# Designing a minibinder against an archaeal isochorismatase-like protein

The surface this binder covers is built mostly from loops, with exposed nonpolar side chains bordered by lysines and other polar groups. It belongs to an isochorismatase-like domain-containing protein from an uncultured archaeon.

Target sequence: MIDLGRNPVLVIIDVQKAWDGLFPGKWSSEDAVSNISKLLGKWRSEGWKVIHVRHDSRKPQSIIKEGKPGFAFKDEVKPIEGEAVITKHVNSAFIGTNLEEMLRNEGPSTVVICGLVTDHCVSTTARMSGNLGFNTVVPGDGCATYPKKTPQGREIDALTVHEVNLASINGEFANVVPVSDLL

Starting binder: QSEEDFTPAERDPTTPAGRRRKRRQFRRDARRLRAIRALIADLARRIDAAGGAERRALSDRLDRVMRYAYG

Computed backbone of the complex, before any changes:
Amino acid sequence: MIDLGRNPVLVIIDVQKAWDGLFPGKWSSEDAVSNISKLLGKWRSEGWKVIHVRHDSRKPQSIIKEGKPGFAFKDEVKPIEGEAVITKHVNSAFIGTNLEEMLRNEGPSTVVICGLVTDHCVSTTARMSGNLGFNTVVPGDGCATYPKKTPQGREIDALTVHEVNLASINGEFANVVPVSDLL
Amino acid sequence: QSEEDFTPAERDPTTPAGRRRKRRQFRRDARRLRAIRALIADLARRIDAAGGAERRALSDRLDRVMRYAYG
Repeated sequence: MIDLGRNPVLVIIDVQKAWDGLFPGKWSSEDAVSNISKLLGKWRSEGWKVIHVRHDSRKPQSIIKEGKPGFAFKDEVKPIEGEAVITKHVNSAFIGTNLEEMLRNEGPSTVVICGLVTDHCVSTTARMSGNLGFNTVVPGDGCATYPKKTPQGREIDALTVHEVNLASINGEFANVVPVSDLL
Repeated sequence: QSEEDFTPAERDPTTPAGRRRKRRQFRRDARRLRAIRALIADLARRIDAAGGAERRALSDRLDRVMRYAYG
């Protein structure tokens, strides 16, 4: 286990039911949510702070929108009493929320950021966390994504999208580690 | 559906009628979510089997569905 220092905070990004059953067999990993559940169990057992982030789309037709079934947290990461819940409307969990204030008040030695999807909300949030001066850790196998296309229409498989984005973050904005280093 | 189509009791979520309306709306949204999942899964399978112009057309359609539903 790596040294997380004092009061490490776990930030779980957008692990919501809207993703259930999407792109079967195409995700960079099918284990990310199970691995996040292990991190959550560790944080709960230690009495460390957990912040659950959920996305609420501005688009009225979106399935990831407050009041719709896709908005709910997946069962594996369902918040409990005493755990913070933040609702965001854009990719960064810092924008339009009190996340920075919450983290500054906690004063953590380490901020662990995990969730869905590697190249969107996780990437944006981890990069901003690093820029804001937090010692940021991203568990690579606590994140996942699906295939993307280039502007010319060429598909890039999910594992490549995932690995490129983690490599781009690692050492510059965050320390990318396996979930097993945090248990 | 317009709020004008509902009775005052239905517009108030704390009443029995308001709670029933909310449950019906939630069930409709759940059916829509399942339908969108099925459409995406079907498009993904057809993309895997296709080549050339058909593959590109299916991929473009999948992108539009993703932007509409998850954007």

The 71-residue binder presents two helices and a short tail to target residues including L22, F23, I63, P69 and K149. All structures and outcomes here come from computation, and none from experiment. Each round modifies the current lead, the best design so far, and is judged against it.

## The P69 edge and the binder's second helix

Round 1 combines F26L and D63A, which are predicted to leave the binder sticking just as before. Binder F26, in helix 1, rests on target P69, while binder D63, in helix 2, forms a salt bridge with target K149. Neither replacement keeps a steady contact. Other salt bridges shift, with binder D48 gaining one to K149 as D60 loses its own, which may partly compensate. The starting design remains the current lead.

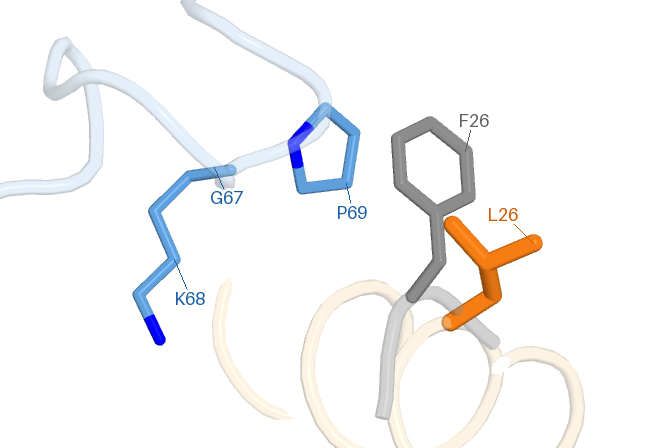
F26L beside target G67, K68 and P69, with the old side chain gray, the new one orange and target residues blue. Dashes in these pictures mark polar contacts in a single prediction; only those that persist from model to model count as bonds in the text.

Round 2 tests A69Y, whose affinity is estimated to be higher than the current lead's. At the end of helix 2, alanine and tyrosine make the same backbone hydrogen bonds to target S62 and I63, so local contacts do not explain the gain. Farther away, binder S59 acquires a hydrogen bond to target E155, and binder D63 loses its salt bridge. A69Y is carried forward.

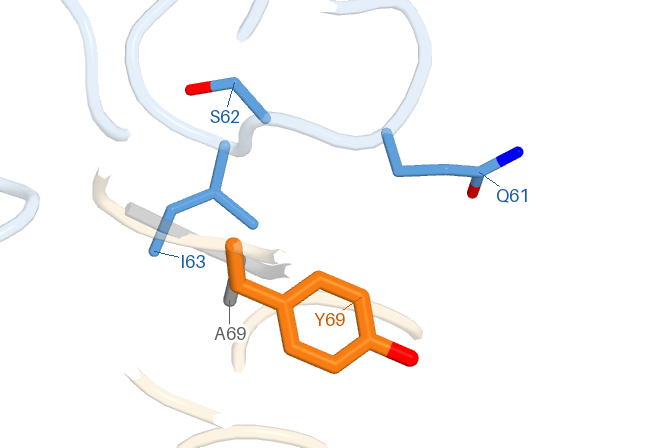
A69Y beside target Q61, S62 and I63.

Round 3 applies S59V, and modelled binding strengthens. The serine in helix 2 hydrogen-bonds to target K149 and E155, whereas valine simply nestles against both. Charged side chains have nonpolar stems, which a small hydrophobic group can plausibly cover. Valine also pays no price for stripping water from a hydroxyl. S59V joins the current lead.

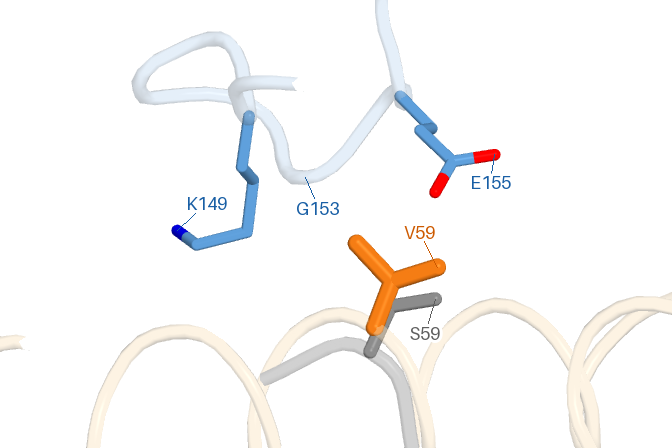
S59V among target K149, G153 and E155.

## Across the middle of the interface

Round 4 sets D29N against the current lead, and the prediction is far worse. Binder D29, in helix 1, lies against target K68 and P69; with asparagine, no reliable bound arrangement emerges. The two side chains are nearly the same size, suggesting that negative charge near the lysine matters, even though the current lead shows no salt bridge there. D29 stays.

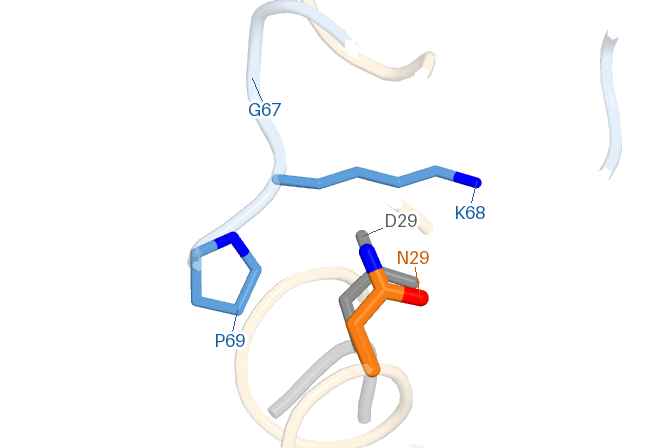
D29N, overlaid on the earlier design's pose, near target G67, K68 and P69.

Round 5 pairs L33F with L62D, a large predicted loss for binding. In helix 1, phenylalanine keeps leucine's contact with target I63 and also reaches K17 and A18, while binder R37 loses its hydrogen bond to the K17 backbone. In helix 2, aspartate trades leucine's contact with target F23 for a salt bridge to K149. Crowding and lost hydrophobic cover are both plausible causes, and this round cannot separate them. Neither substitution is kept.

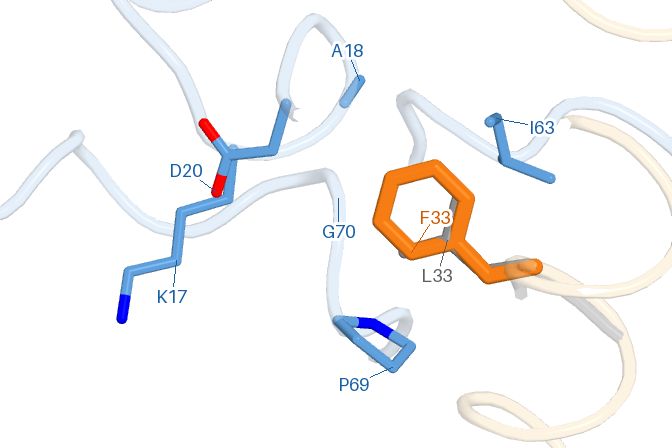
L33F near target K17, A18, D20, I63, P69 and G70.

Round 6 introduces Y68D, which is expected to make the binder stick less tightly. The tyrosine, late in helix 2, leans on target Q61; aspartate gives that up, and a backbone hydrogen bond to target S62 appears. Binder R55 and D60 also lose their salt bridges to target E155 and K149, although other contacts form nearby. The broad ring may help seat the whole helix. Y68 is retained.

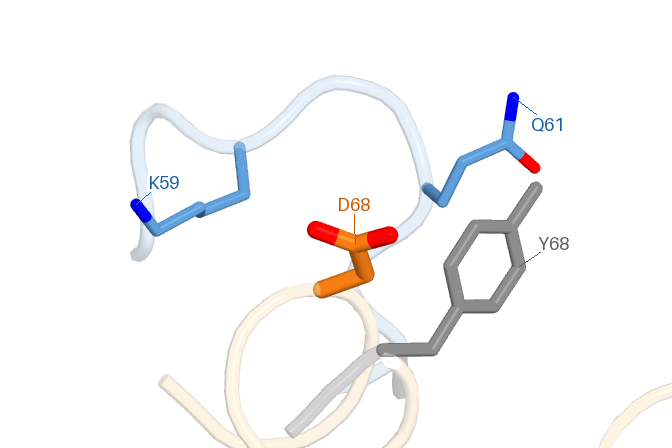
Y68D near target K59 and Q61.

Round 7 combines I36Q and I40L, and affinity is estimated to fall far below the current lead's. In helix 1, binder I36 grazes target I63, and binder I40 covers target L22 and F23. The variant has no dependable docked structure. A polar amide may suit this greasy patch poorly, or leucine's different branching may spoil the fit. Both isoleucines stay.

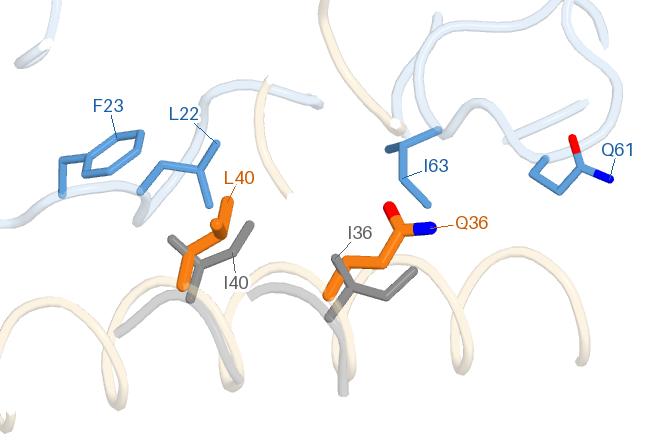
I36Q and I40L, overlaid on the earlier design's pose, near target L22, F23, Q61 and I63.

Round 8 applies R37Y, and computed binding weakens. From helix 1, arginine lies along target D20 and hydrogen-bonds to the backbone of K17 and D20. Tyrosine bonds to the backbone of K17, A18 and G21 and touches L22, but abandons D20. A flexible, positive side chain probably suits this acidic spot better, despite tyrosine's new contacts. R37 is retained.

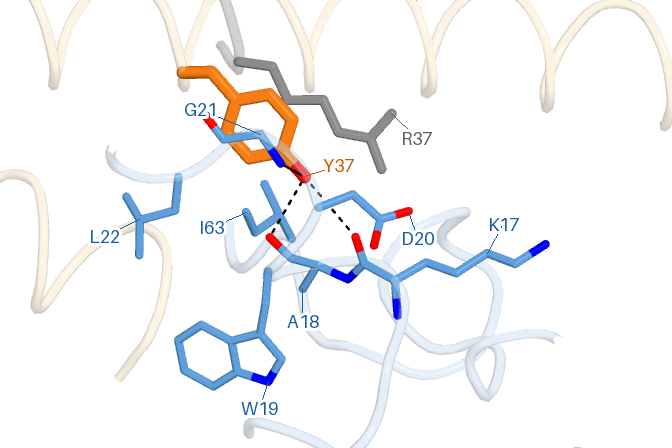
R37Y beside target residues K17 through L22 and I63.

## The binder's tail

Round 9 compares G71Q with the current lead, and it comes out far worse in the prediction. The terminal glycine makes a backbone hydrogen bond to target S57, whereas the glutamine variant cannot be placed convincingly on the target. Glutamine has the backbone atoms to make that bond too, so the contacts offer no clear explanation. The current lead is unchanged.

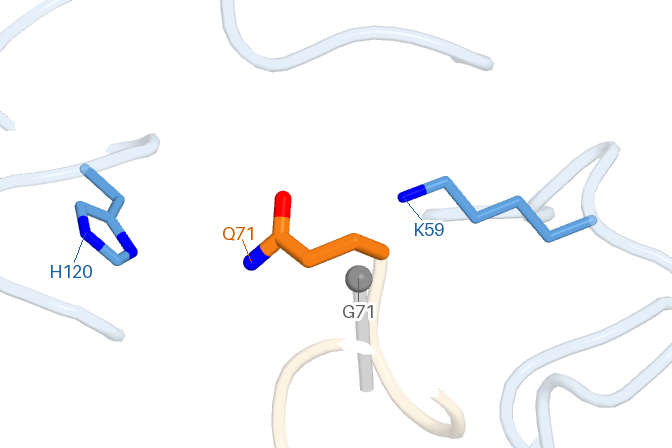
G71Q near target K59 and H120.

Round 10 joins R32W to Y70Q, a steep loss for predicted binding. Binder R32, in helix 1, hydrogen-bonds to the target Q61 backbone. Binder Y70 fits among target A18, W19, L22, I63 and I64, and hydrogen-bonds to the A18 backbone. No trustworthy complex emerges for the variant. Losing a ring from such a nonpolar pocket is the natural suspect, but this pair alone cannot establish that. Both substitutions are dropped.

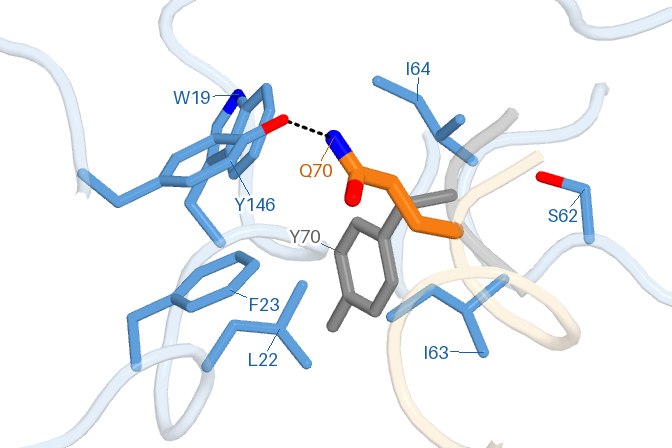
Y70Q among target W19, L22, F23, S62, I63, I64 and Y146.

## Along the first helix

Round 11 tests A44Q, which is predicted to make the binder stick more tightly. Alanine only brushes target K26, while the longer glutamine settles against it, probably extending the interface with a group that tolerates partial exposure to water. Binder R55 also gains packing against target E155. A44Q is carried forward.

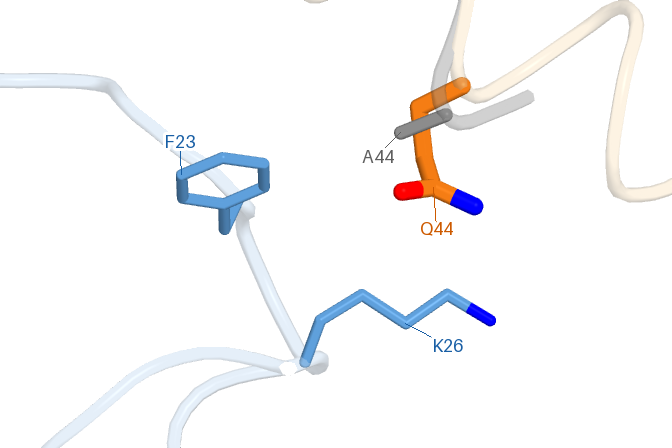
A44Q near target F23 and K26.

Round 12 introduces R27E, with an estimated affinity close to the current lead's. Neither side chain holds a lasting contact with the target, which likely explains why reversing the charge matters so little. R27 stays.

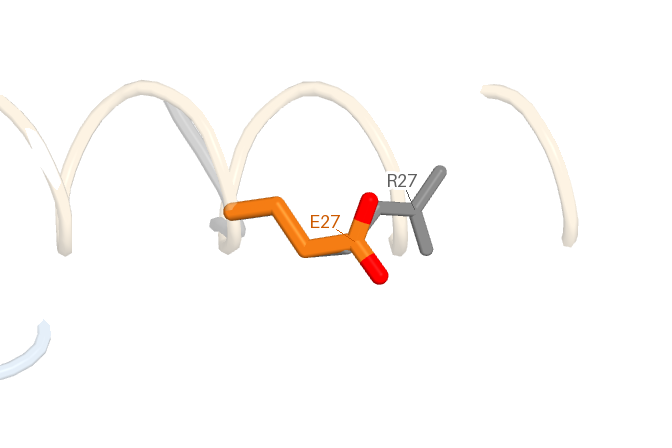
R27E, with no target residue close enough to be drawn.

Round 13 applies R32W alone, and modelled binding persists about unchanged. Tryptophan gives up the hydrogen bond to target Q61 and only skims I63, but it also removes a positive charge near target K68, so the effects may cancel. This points to Y70Q as the likelier culprit in round 10, although the current lead has since gained Q44. R32W is not adopted.

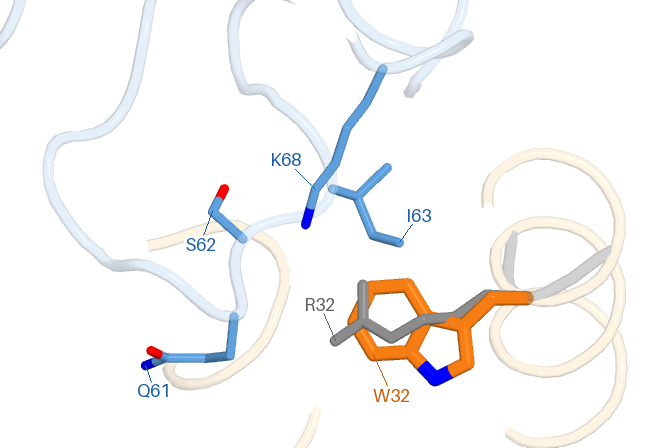
R32W near target Q61, S62, I63 and K68.

## Around target Q61 and I63

Round 14 weighs R67Y with Y69S against the current lead, and the pair is predicted to be far worse. In helix 2, the new tyrosine meets target K59, which arginine hardly reaches, and serine preserves the backbone bonds to target S62 and I63. Elsewhere, binder R37 loses contact with target L22, and binder R55 and V59 lose packing against E155. A preference for a large residue at binder position 69 would fit round 2, but R67Y could also be responsible. Neither is kept.

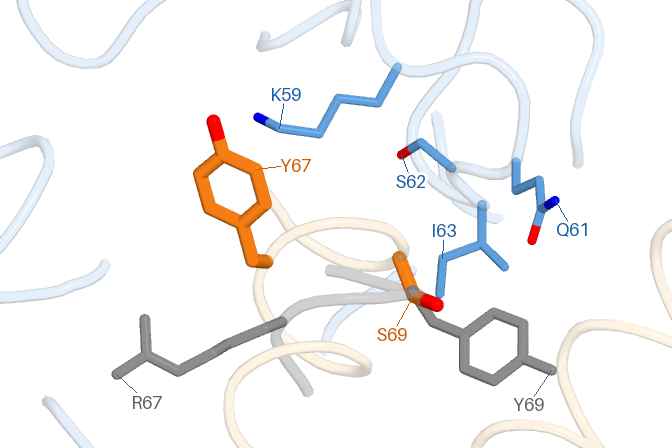
R67Y and Y69S beside target K59, Q61, S62 and I63.

Round 15 combines L33M and G71Q, a predicted gain for binding. Methionine touches target I63 as leucine does, and glutamine keeps the backbone hydrogen bond to target S57, so the contacts leave the gain unexplained. G71Q fares very badly in round 9, but here it accompanies both M33 and Q44, suggesting that its effect depends on context. Methionine's flexibility may help, though it is never tested alone. Both substitutions enter the current lead.

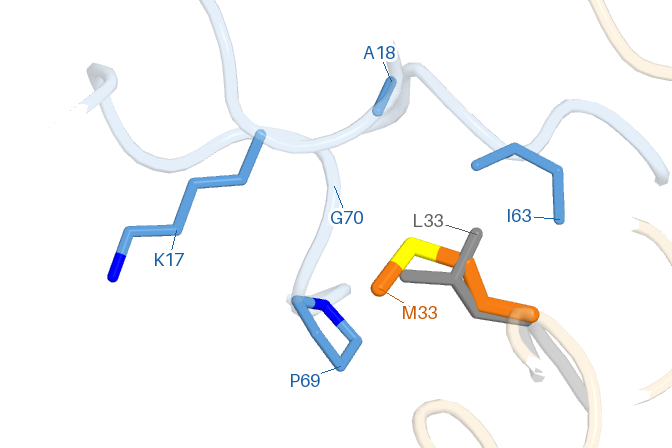
L33M near target K17, A18, I63, P69 and G70.

Round 16 tests R32D, and the binder is expected to stick about as well as before. Aspartate loses the hydrogen bond to target Q61 and ends the like-charge pairing with target K68, without forming a steady contact of its own. As with tryptophan, arginine appears replaceable. The current lead stands.

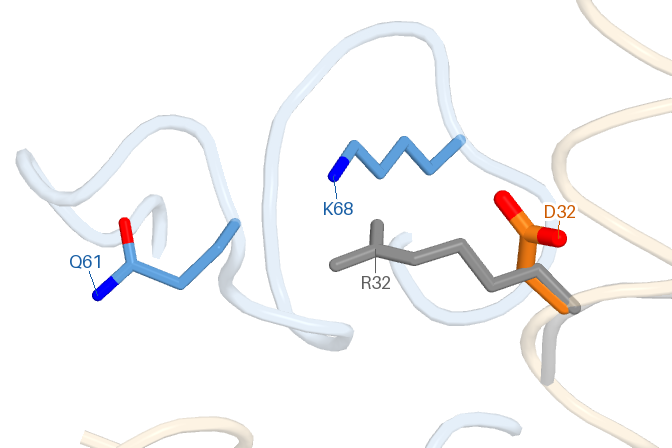
R32D near target Q61 and K68.

## The interface as a whole

The best design comes from round 15 and carries L33M, A44Q, S59V, A69Y and G71Q. Its interface is modelled with confidence, and it is predicted to bind far better than the start.

Final binder: QSEEDFTPAERDPTTPAGRRRKRRQFRRDARRMRAIRALIADLQRRIDAAGGAERRALVDRLDRVMRYYYQ

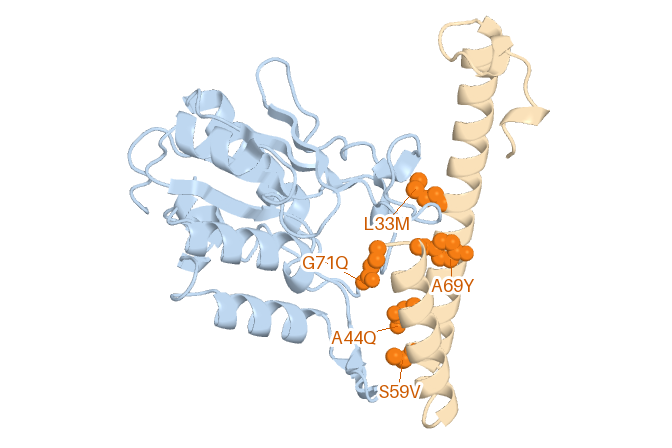
The final complex, with the target pale blue, the binder pale orange and side chains that differ from the start as orange spheres.

The predictions favor nonpolar cover over target L22, F23 and I63, supplied by binder M33, I36, I40, L62 and M66, with binder Y70 in the pocket by target W19. Making this group more polar is best avoided, though that evidence comes from paired substitutions.

Around this center, they favor aspartate at binder position 29 beside target K68, arginine at 37 beside target D20, glutamine at 44 against target K26, and valine at 59 against target K149 and E155. Tyrosines suit binder positions 68 and 69, the first resting on target Q61 and the second bonding through its backbone. Binder positions 27 and 32 appear tolerant, while glutamine at 71 is supported only alongside M33 and Q44. Avoid neutralizing binder D29, or giving up binder R37 or Y68 for new hydrogen bonds, since each of these changes lowers predicted binding.